# Substitutions in a minibinder against a DUF4145 domain-containing protein

The surface this binder covers combines nonpolar helix faces, neighbouring loops and a partly polar stretch near the target's N-terminus. The target is a DUF4145 domain-containing protein from an Actinomycetes bacterium, and the binder is 75 residues long. All structures and outcomes here are computed predictions, unverified by experiment.

Target sequence: MPATPDARWTQFQEPTEPGLVKGSIVSFDGLERVAASWPEILPAELDHGTASLLRTARSLFVHAWFDYEFLAIACLTALQAVEAAVRDLYPEASKVPFARLVQRARTQGVLSEAMADLADTAVELRNLVAHPEQLVAFSPGMAESVLENSHRLVAVLAASLRERDDRHKQPPLQSDE

Starting binder: SKKYNLTPKDLKVLYLFILFGILINVDIDVDSEDEDDIDEAYEKILEALKKLPEERKYLRFEYRIVIKRIREENA

Backbone model:
């Protein structure tokens, strides 16, 4: 039997209303197109575990077409990738809570004020999504936005890690020659 | 809540999606458990959604669907 779409998608296929923008094409191909639009982060720029979480989140998002529950799991997985990306910057602080690492990244200027605020919100949102018995229904656009901004956060963090690594490879400016 | 039949957790999830996903900070007390405050906060979220750029206006439609589901589950 071929796989069938989850029936819950029909609610988001209503005829267009005046002013409604077709930003969410509700189909398997539409979900693939949305996921392809998120920032591409090359595997060489990320730790293997962090990259694996992002790939899994993308797969869950697209396959939510067949099981709508996958939208919440995709969001959770992407938020875990944000945490993993932060931890890649602080490998020696493995037991420090995620929220404290975000504060550290803010104080050290790794994250702008806006990106650190977003990361703080990611901490809270991850905690809420992790408790499915308390979930409200997710929409495709809500999940899309969470995944897009999770990808943006991971991209910023990966760029910061790469820049730090490049500095350690360059000779210091001091007299050590 | 009185008008929209939302719980405090329903409001907090909606607020966090708007803040994290849409990058709109709505000035509300997201932790209030007062039913009138929850309804008022939701109305502020609706006003903020009206200001979305054209390419994101579909989110107003989607929020309407989500709220309908929440209210039906809470009934």
């Amino acid at each position: 039997m071929p796989a069938t779409p989850d029936a819950r998608w029909t609610q988001f296929q209503e005829p267009t209303e005046p002013g409604l923008v077709k930003g969410s094409i509700v189909s398997f191909d539409g979900l693939e197109r949305v996921a392809a639009s998120w920032p591409e982060i090359l595997p060489a720029e990320l730790d293997h575990g962090t990259a694996s979480l992002l790939r899994t989140a993308r797969s869950l998002f697209v396959h939510a077409w067949f099981d709508y529950e996958f939208l919440a799991i995709a969001c959770l997985t992407a938020l875990q990738a944000v945490e993993a990306a932060v931890r890649d910057l602080y490998p020696e602080a493995s037991k420090v809570p995620f929220a404290r690492l975000v504060q550290r990244a803010r104080t050290q200027g790794v994250l702008s004020e806006a990106m650190a605020d977003l990361a703080d919100t990611a901490v809270e949102l991850r905690n809420l999504v992790a408790h499915p018995e308390q979930l409200v229904a997710f929409s495709p656009g809500m999940a899309e936005s969470v995944l897009e901004n999770s990808h943006r956060l991971v991209a910023v963090l990966a760029a910061s890690l790469r820049e730090r690594d490049d500095r350690h490879k360059q000779p210091p400016l001091q007299s050590d020659e | 809540s009185k008008k929209y039949n939302l719980t405090p957790k329903d409001l907090k999830v909606l607020y966090l999606f708007i803040l994290f996903g849409i990058l709109i900070n709505v000035d509300i007390d997201v932790d209030s458990e007062d039913e009138d405050d929850i309804d008022e906060a939701y109305e502020k979220i609706l006003e903020a959604l009206k200001k979305l750029p054209e390419e994101r206006k579909y989110l107003r439609f989607e929020y309407r669907i989500v709220i309908k589901r929440i209210r039906e589950e809470n009934a």

The binder's first helix lies along the target's T121, L125 and L128, while its third helix meets the target's F12 and the region around S139. Each trial alters the template, meaning the best design so far.

## Trial 1: Y to L at position 58

Q: How does Y to L at position 58 compare with the template?

A: It probably underperforms, and is dropped. Y58, in the binder's third helix, hydrogen-bonds to the target's E144. Leucine has no hydroxyl to offer and touches the target's L20 instead. That nonpolar contact may be too little to replace the bond.

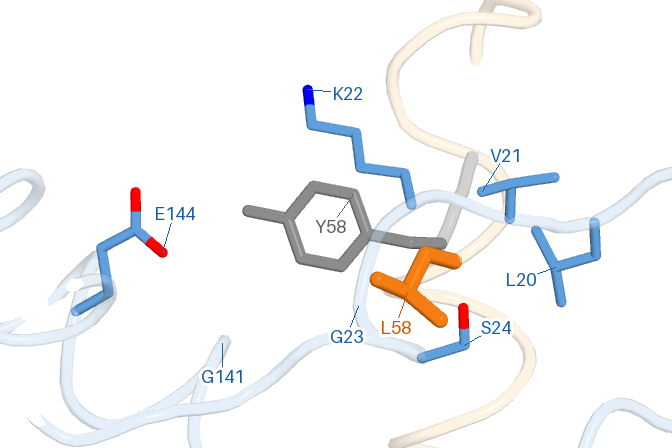
Y to L at position 58, with the old side chain gray, the new one orange, and target residues including L20 and E144 blue. Here and below, any dashes link polar atoms that lie close in one sampled model; only those that persist from model to model count as bonds in the text.

## Trial 2: F to M at position 17

Q: If F to M at position 17 were the only change, would predicted binding stay the same?

A: No, it is predicted to increase, and this becomes the template. Methionine keeps this first-helix position against the target's L125, F138 and M142, though it loses V146. The binder's I22 also reaches the target's M142. A flexible, nonpolar chain plausibly suits this greasy patch, but the contacts do not show why it would beat a ring.

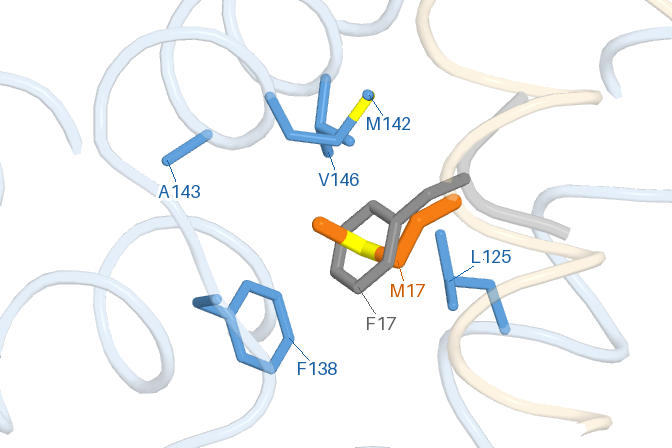
F to M at position 17, with target residues L125, F138, M142 and V146.

## Trial 3: M to F at position 17, F to Y at position 61

Q: Is the variant with M to F at position 17 and F to Y at position 61 predicted to be the better binder?

A: No, it is predicted to be worse, so the template stays. The restored F17 touches the target's M142 and V146 but loses L125 and F138. In the third helix, Y61 leaves the target's F12 for P15, L20 and V21, and hydrogen-bonds to the backbone of Q11. Losing the aromatic pairing may hurt, although the two substitutions cannot be separated.

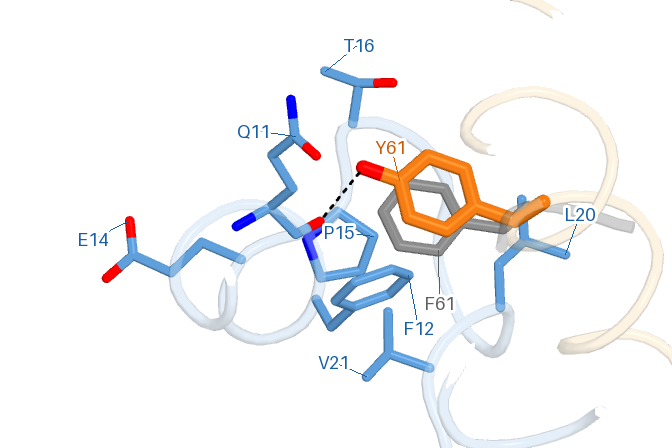
F to Y at position 61, with target residues including Q11, F12, P15, L20 and V21.

## Trial 4: F to W at position 20, R to E at position 64

Q: Do F to W at position 20 and R to E at position 64 weaken predicted binding?

A: Yes, they do, and neither is kept. The binder's F20 occupies a pocket lined by the target's L79, L118, A122 and V146. Tryptophan still fits and hydrogen-bonds to T121, but the backbone bonds from binder positions 20 and 21 move from the target's N149 to S145. E64 has no lasting partner, whereas R64 pairs with the target's E17 in the starting design. Either the bulkier ring or the reversed charge could be responsible.

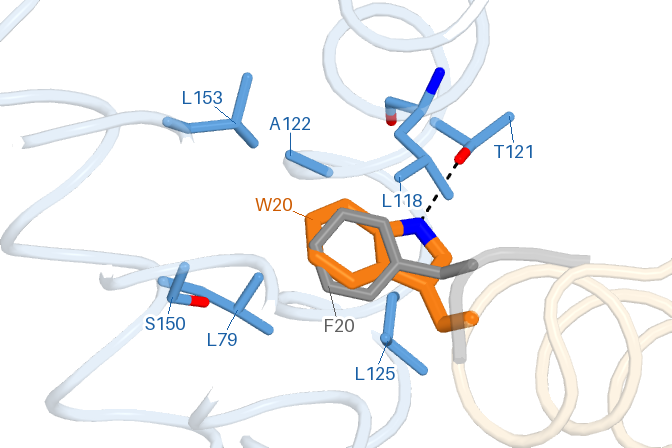
F to W at position 20, with target residues including L79, L118, T121 and A122.

## Trial 5: K to R at position 3, M to F at position 17

Q: Do K to R at position 3 and M to F at position 17 do anything to binding?

A: Yes, they are predicted to strengthen it, and both enter the template. F17 keeps methionine's partners on the target, L125, F138 and M142, and adds L128 and V146. Position 3, in a binder loop, makes no persistent contact with either side chain. Fuller coverage by the ring may help, but the starting design also has F17, so R3 appears to matter in a way its contacts do not explain.

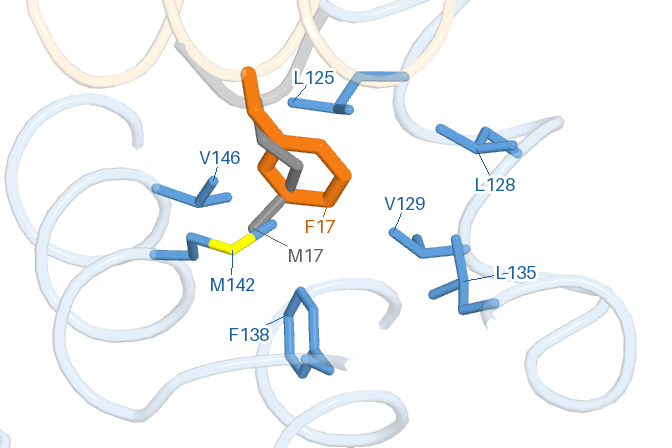
M to F at position 17, with target residues including L125, L128, F138, M142 and V146.

## Trial 6: L to E at position 59

Q: How does L to E at position 59 fare against the template?

A: It probably underperforms by a wide margin, and is discarded. L59, in the binder's third helix, rests against the target's G141. With glutamate, the binder cannot be placed reliably. Glycine allows close approach but offers a charge no side-chain partner, so burying a carboxylate here is probably costly.

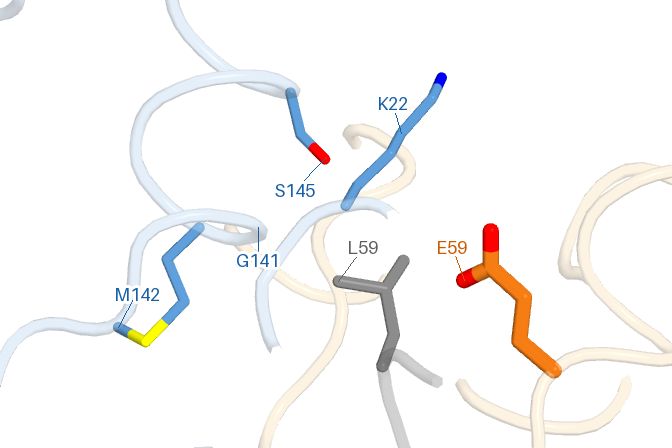
L to E at position 59, laid onto the earlier design's pose, with target residues K22, G141, M142 and S145.

## Trial 7: R to H at position 69

Q: With R to H at position 69 as the only difference, would predicted binding hold steady?

A: No, it is predicted to fall sharply, and R69 stays. This third-helix arginine hydrogen-bonds to the target's Q11 and lies against Q11 and A137. Histidine keeps only the bond, and the binder's V66 loses the target's F12. A short, rigid ring may be unable to bond and nestle against A137 at once.

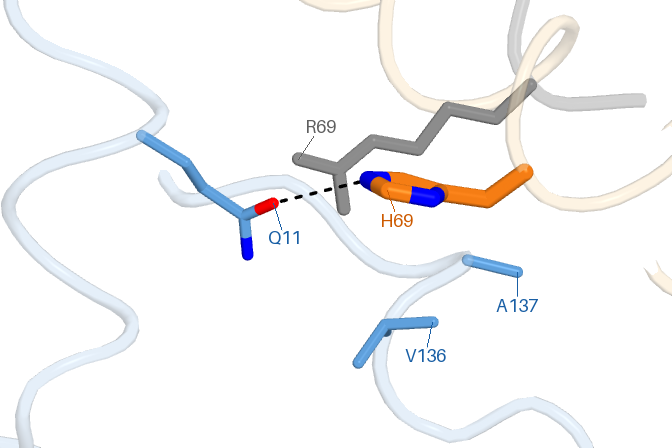
R to H at position 69, with target residues Q11, V136 and A137.

## Trial 8: L to R at position 6, R to Q at position 69

Q: Is the variant with L to R at position 6 and R to Q at position 69 predicted to bind better?

A: No, it is predicted to be comparable, and the template is unchanged. Position 6, in a binder loop, has no regular target partner before or after. Q69 preserves both the hydrogen bond to the target's Q11 and the contact with A137. This suggests that a flexible polar chain can serve here without a positive charge, at least alongside R6.

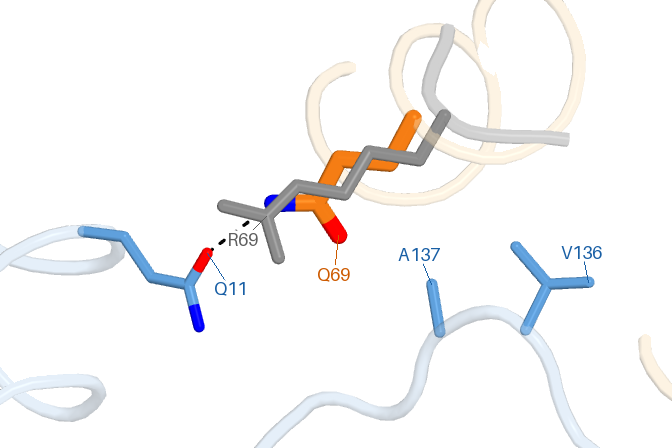
R to Q at position 69, with target residues Q11, V136 and A137.

## Trial 9: L to R at position 6, F to K at position 61

Q: Do L to R at position 6 and F to K at position 61 weaken binding?

A: Yes, the predicted loss is large, and both are dropped. The template's F61 lies across the target's F12, Q13 and E14, while its L6 is outside the interface. The variant has no dependable bound arrangement. Lysine lacks the ring's flat surface, but the loss cannot be assigned to it alone.

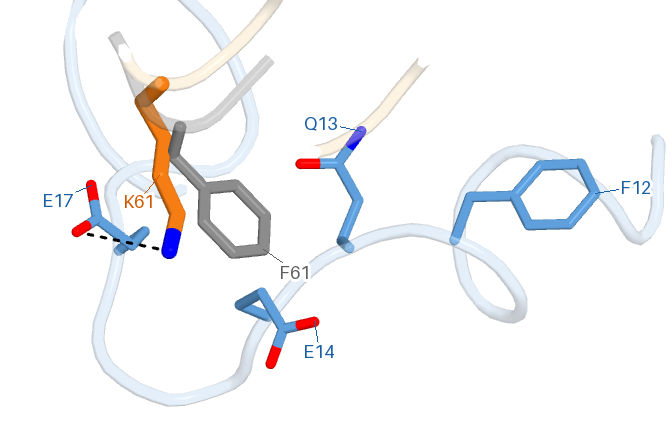
F to K at position 61, with target residues F12, Q13, E14 and E17.

## Trial 10: F to K at position 61, Y to F at position 63

Q: Do F to K at position 61 and Y to F at position 63 affect binding at all?

A: Yes, they are predicted to weaken it greatly, so the template stands. K61 leaves the target's F12, bonds to the backbone of E14 and touches P15. F63 meets the target's M142 just as tyrosine does. The binder's V66 also loses the target's F12, leaving that ring less covered, though either substitution could be the cause.

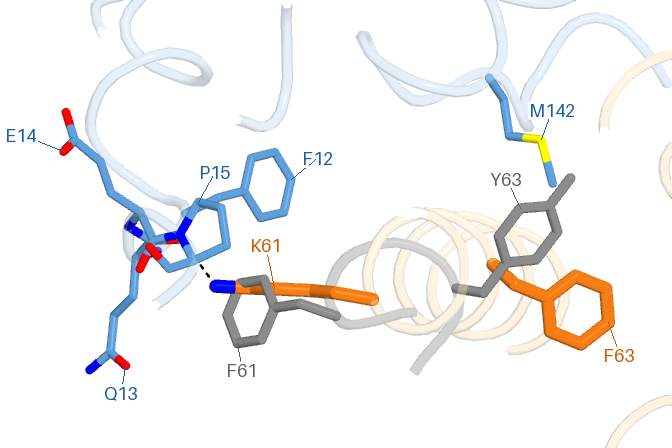
F to K at position 61 and Y to F at position 63, with target residues F12, Q13, E14, P15 and M142.

## Trial 11: L to R at position 6

Q: How does L to R at position 6, on its own, compare with the template?

A: It probably performs far worse, and is not kept. The binder's L6 has no lasting hold on the target, yet with arginine the binder's placement becomes uncertain. The contacts do not explain this, and the same substitution is tolerated alongside Q69 in trial 8. It could also account for trial 9 without any help from K61.

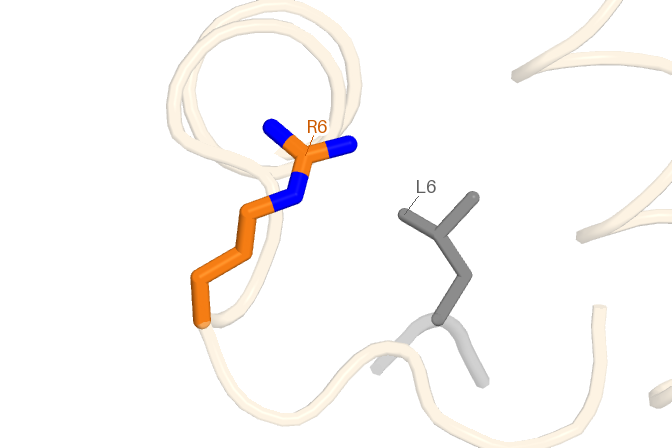
L to R at position 6, laid onto the earlier design's pose, with no target residue close enough to draw.

## Trial 12: F to Q at position 20

Q: If F to Q at position 20 were the only change, would predicted binding remain the same?

A: No, it is predicted to drop steeply, and F20 is retained. Glutamine touches only the target's T121 and L125, giving up L79, L118, A122, V146 and N149. The binder settles differently, and its backbone bonds to the target's N149 disappear. A smaller, polar side chain probably cannot anchor it in this hydrophobic pocket.

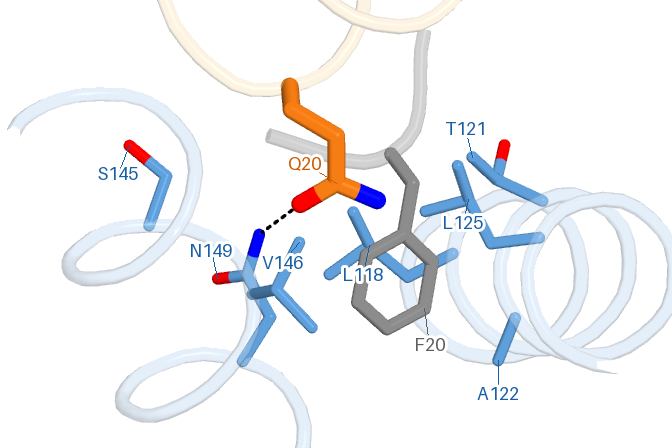
F to Q at position 20, with target residues including L118, T121, L125, V146 and N149.

## Trial 13: D to A at position 10, F to K at position 61

Q: Is the variant with D to A at position 10 and F to K at position 61 predicted to be the stronger binder?

A: No, it is predicted to be weaker, and is set aside. Position 10, in the first helix, does not engage the target in either form. K61 makes salt bridges with the target's E14 and E17 but loses F12 and Q13. Exposed charge pairs may not repay the lost ring contact, although A10 could contribute too.

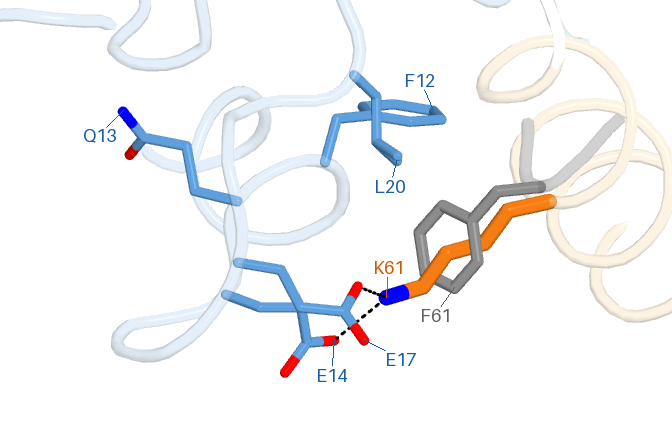
F to K at position 61, with target residues including F12, E14 and E17.

## Trial 14: F to Y at position 61, E to I at position 62

Q: Do F to Y at position 61 and E to I at position 62 weaken predicted binding?

A: Yes, severely, and neither is carried forward. In the template, F61 and E62 both touch the target's F12, and E62 hydrogen-bonds to the target's S139 and the backbone of G141. No trustworthy complex emerges for the variant. Isoleucine's side chain cannot make those bonds, a plausible cause that cannot be separated from Y61.

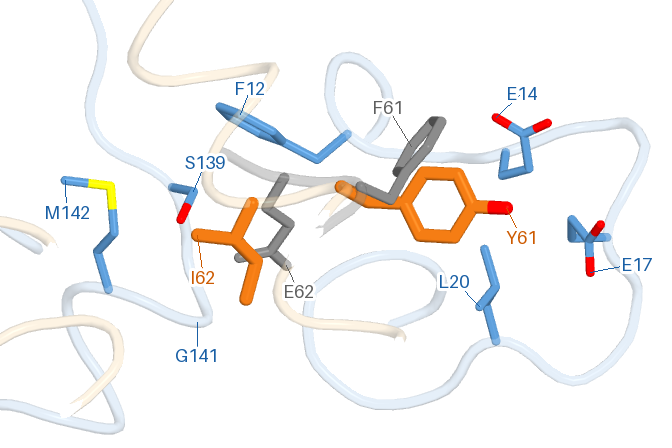
E to I at position 62 and F to Y at position 61, laid onto the earlier design's pose, with target residues including F12, S139 and G141.

## Trial 15: Y to F at position 63

Q: Does Y to F at position 63 do anything to binding by itself?

A: Yes, it is predicted to weaken it greatly, so Y63 stays. Both rings touch the target's M142, and the missing hydroxyl has no evident target partner, so local contacts do not explain the loss. Further along, the binder's V66 loses the target's F12 and its R69 lies less closely against Q11, hinting at a subtly displaced helix. This substitution could be enough to explain trial 10.

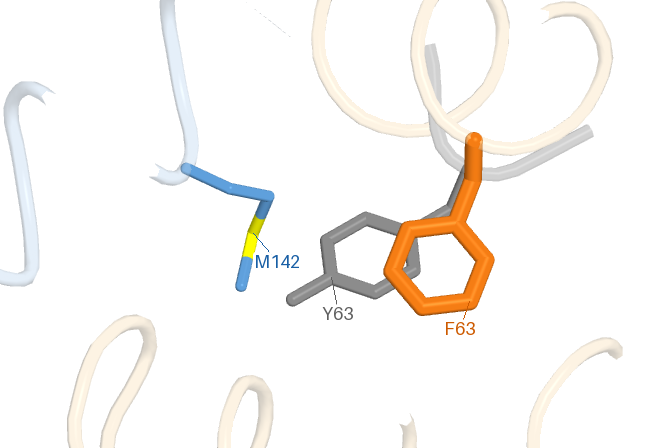
Y to F at position 63, with target residue M142.

## Trial 16: F to V at position 20, F to R at position 61

Q: How do F to V at position 20 and F to R at position 61 compare with the template?

A: The pair probably underperforms badly, and is dropped. The variant has no credible binding position. Valine is probably too short to fill the pocket around the target's L79 and L118, while arginine replaces the ring that meets the target's F12. Their separate shares of the loss are unknown.

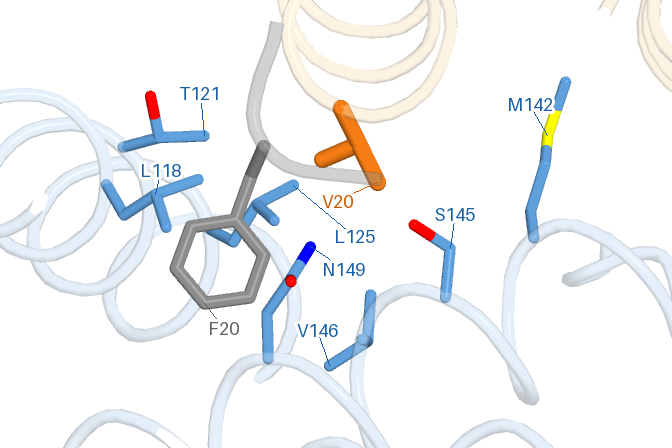
F to V at position 20, with target residues including L118, T121, L125, V146 and N149.

## The best design and what this target wants

The best design comes from trial 5 and is predicted to bind far better than the start. Because position 17 returns to phenylalanine, its only net substitution is K to R at position 3. The modelled interface is confident, but R3 is not part of it, and the gain remains unexplained.

Final binder: SKRYNLTPKDLKVLYLFILFGILINVDIDVDSEDEDDIDEAYEKILEALKKLPEERKYLRFEYRIVIKRIREENA

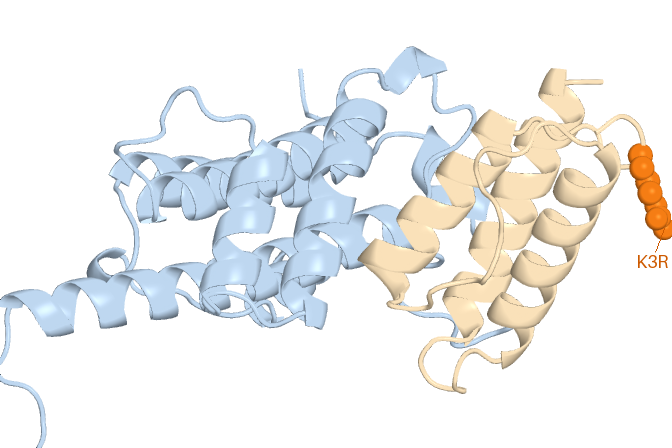
The final complex, with the target pale blue, the binder pale orange and the side chain that differs from the start as orange spheres.

On the binder's first helix, the predictions favor phenylalanine at position 20, filling the target's hydrophobic pocket while the adjoining backbone bonds to N149. Position 17 suits a sizeable nonpolar side chain, phenylalanine or methionine, over the target's L125, F138 and M142.

On the third helix, they favor tyrosine at 58 and 63, leucine at 59 against the target's G141, and a flexible hydrogen-bonding chain at 69 that reaches the target's Q11 and A137. They also favor F61 beside the target's F12 and E62 bonding to its S139 and G141, though these two are only ever changed alongside other substitutions.

The predictions discourage a small or polar residue at binder position 20, a negative charge at 59, histidine at 69 and trading the ring at 61 for a charge. They also favor keeping R3 and L6, since positions outside the interface can still change the predicted outcome.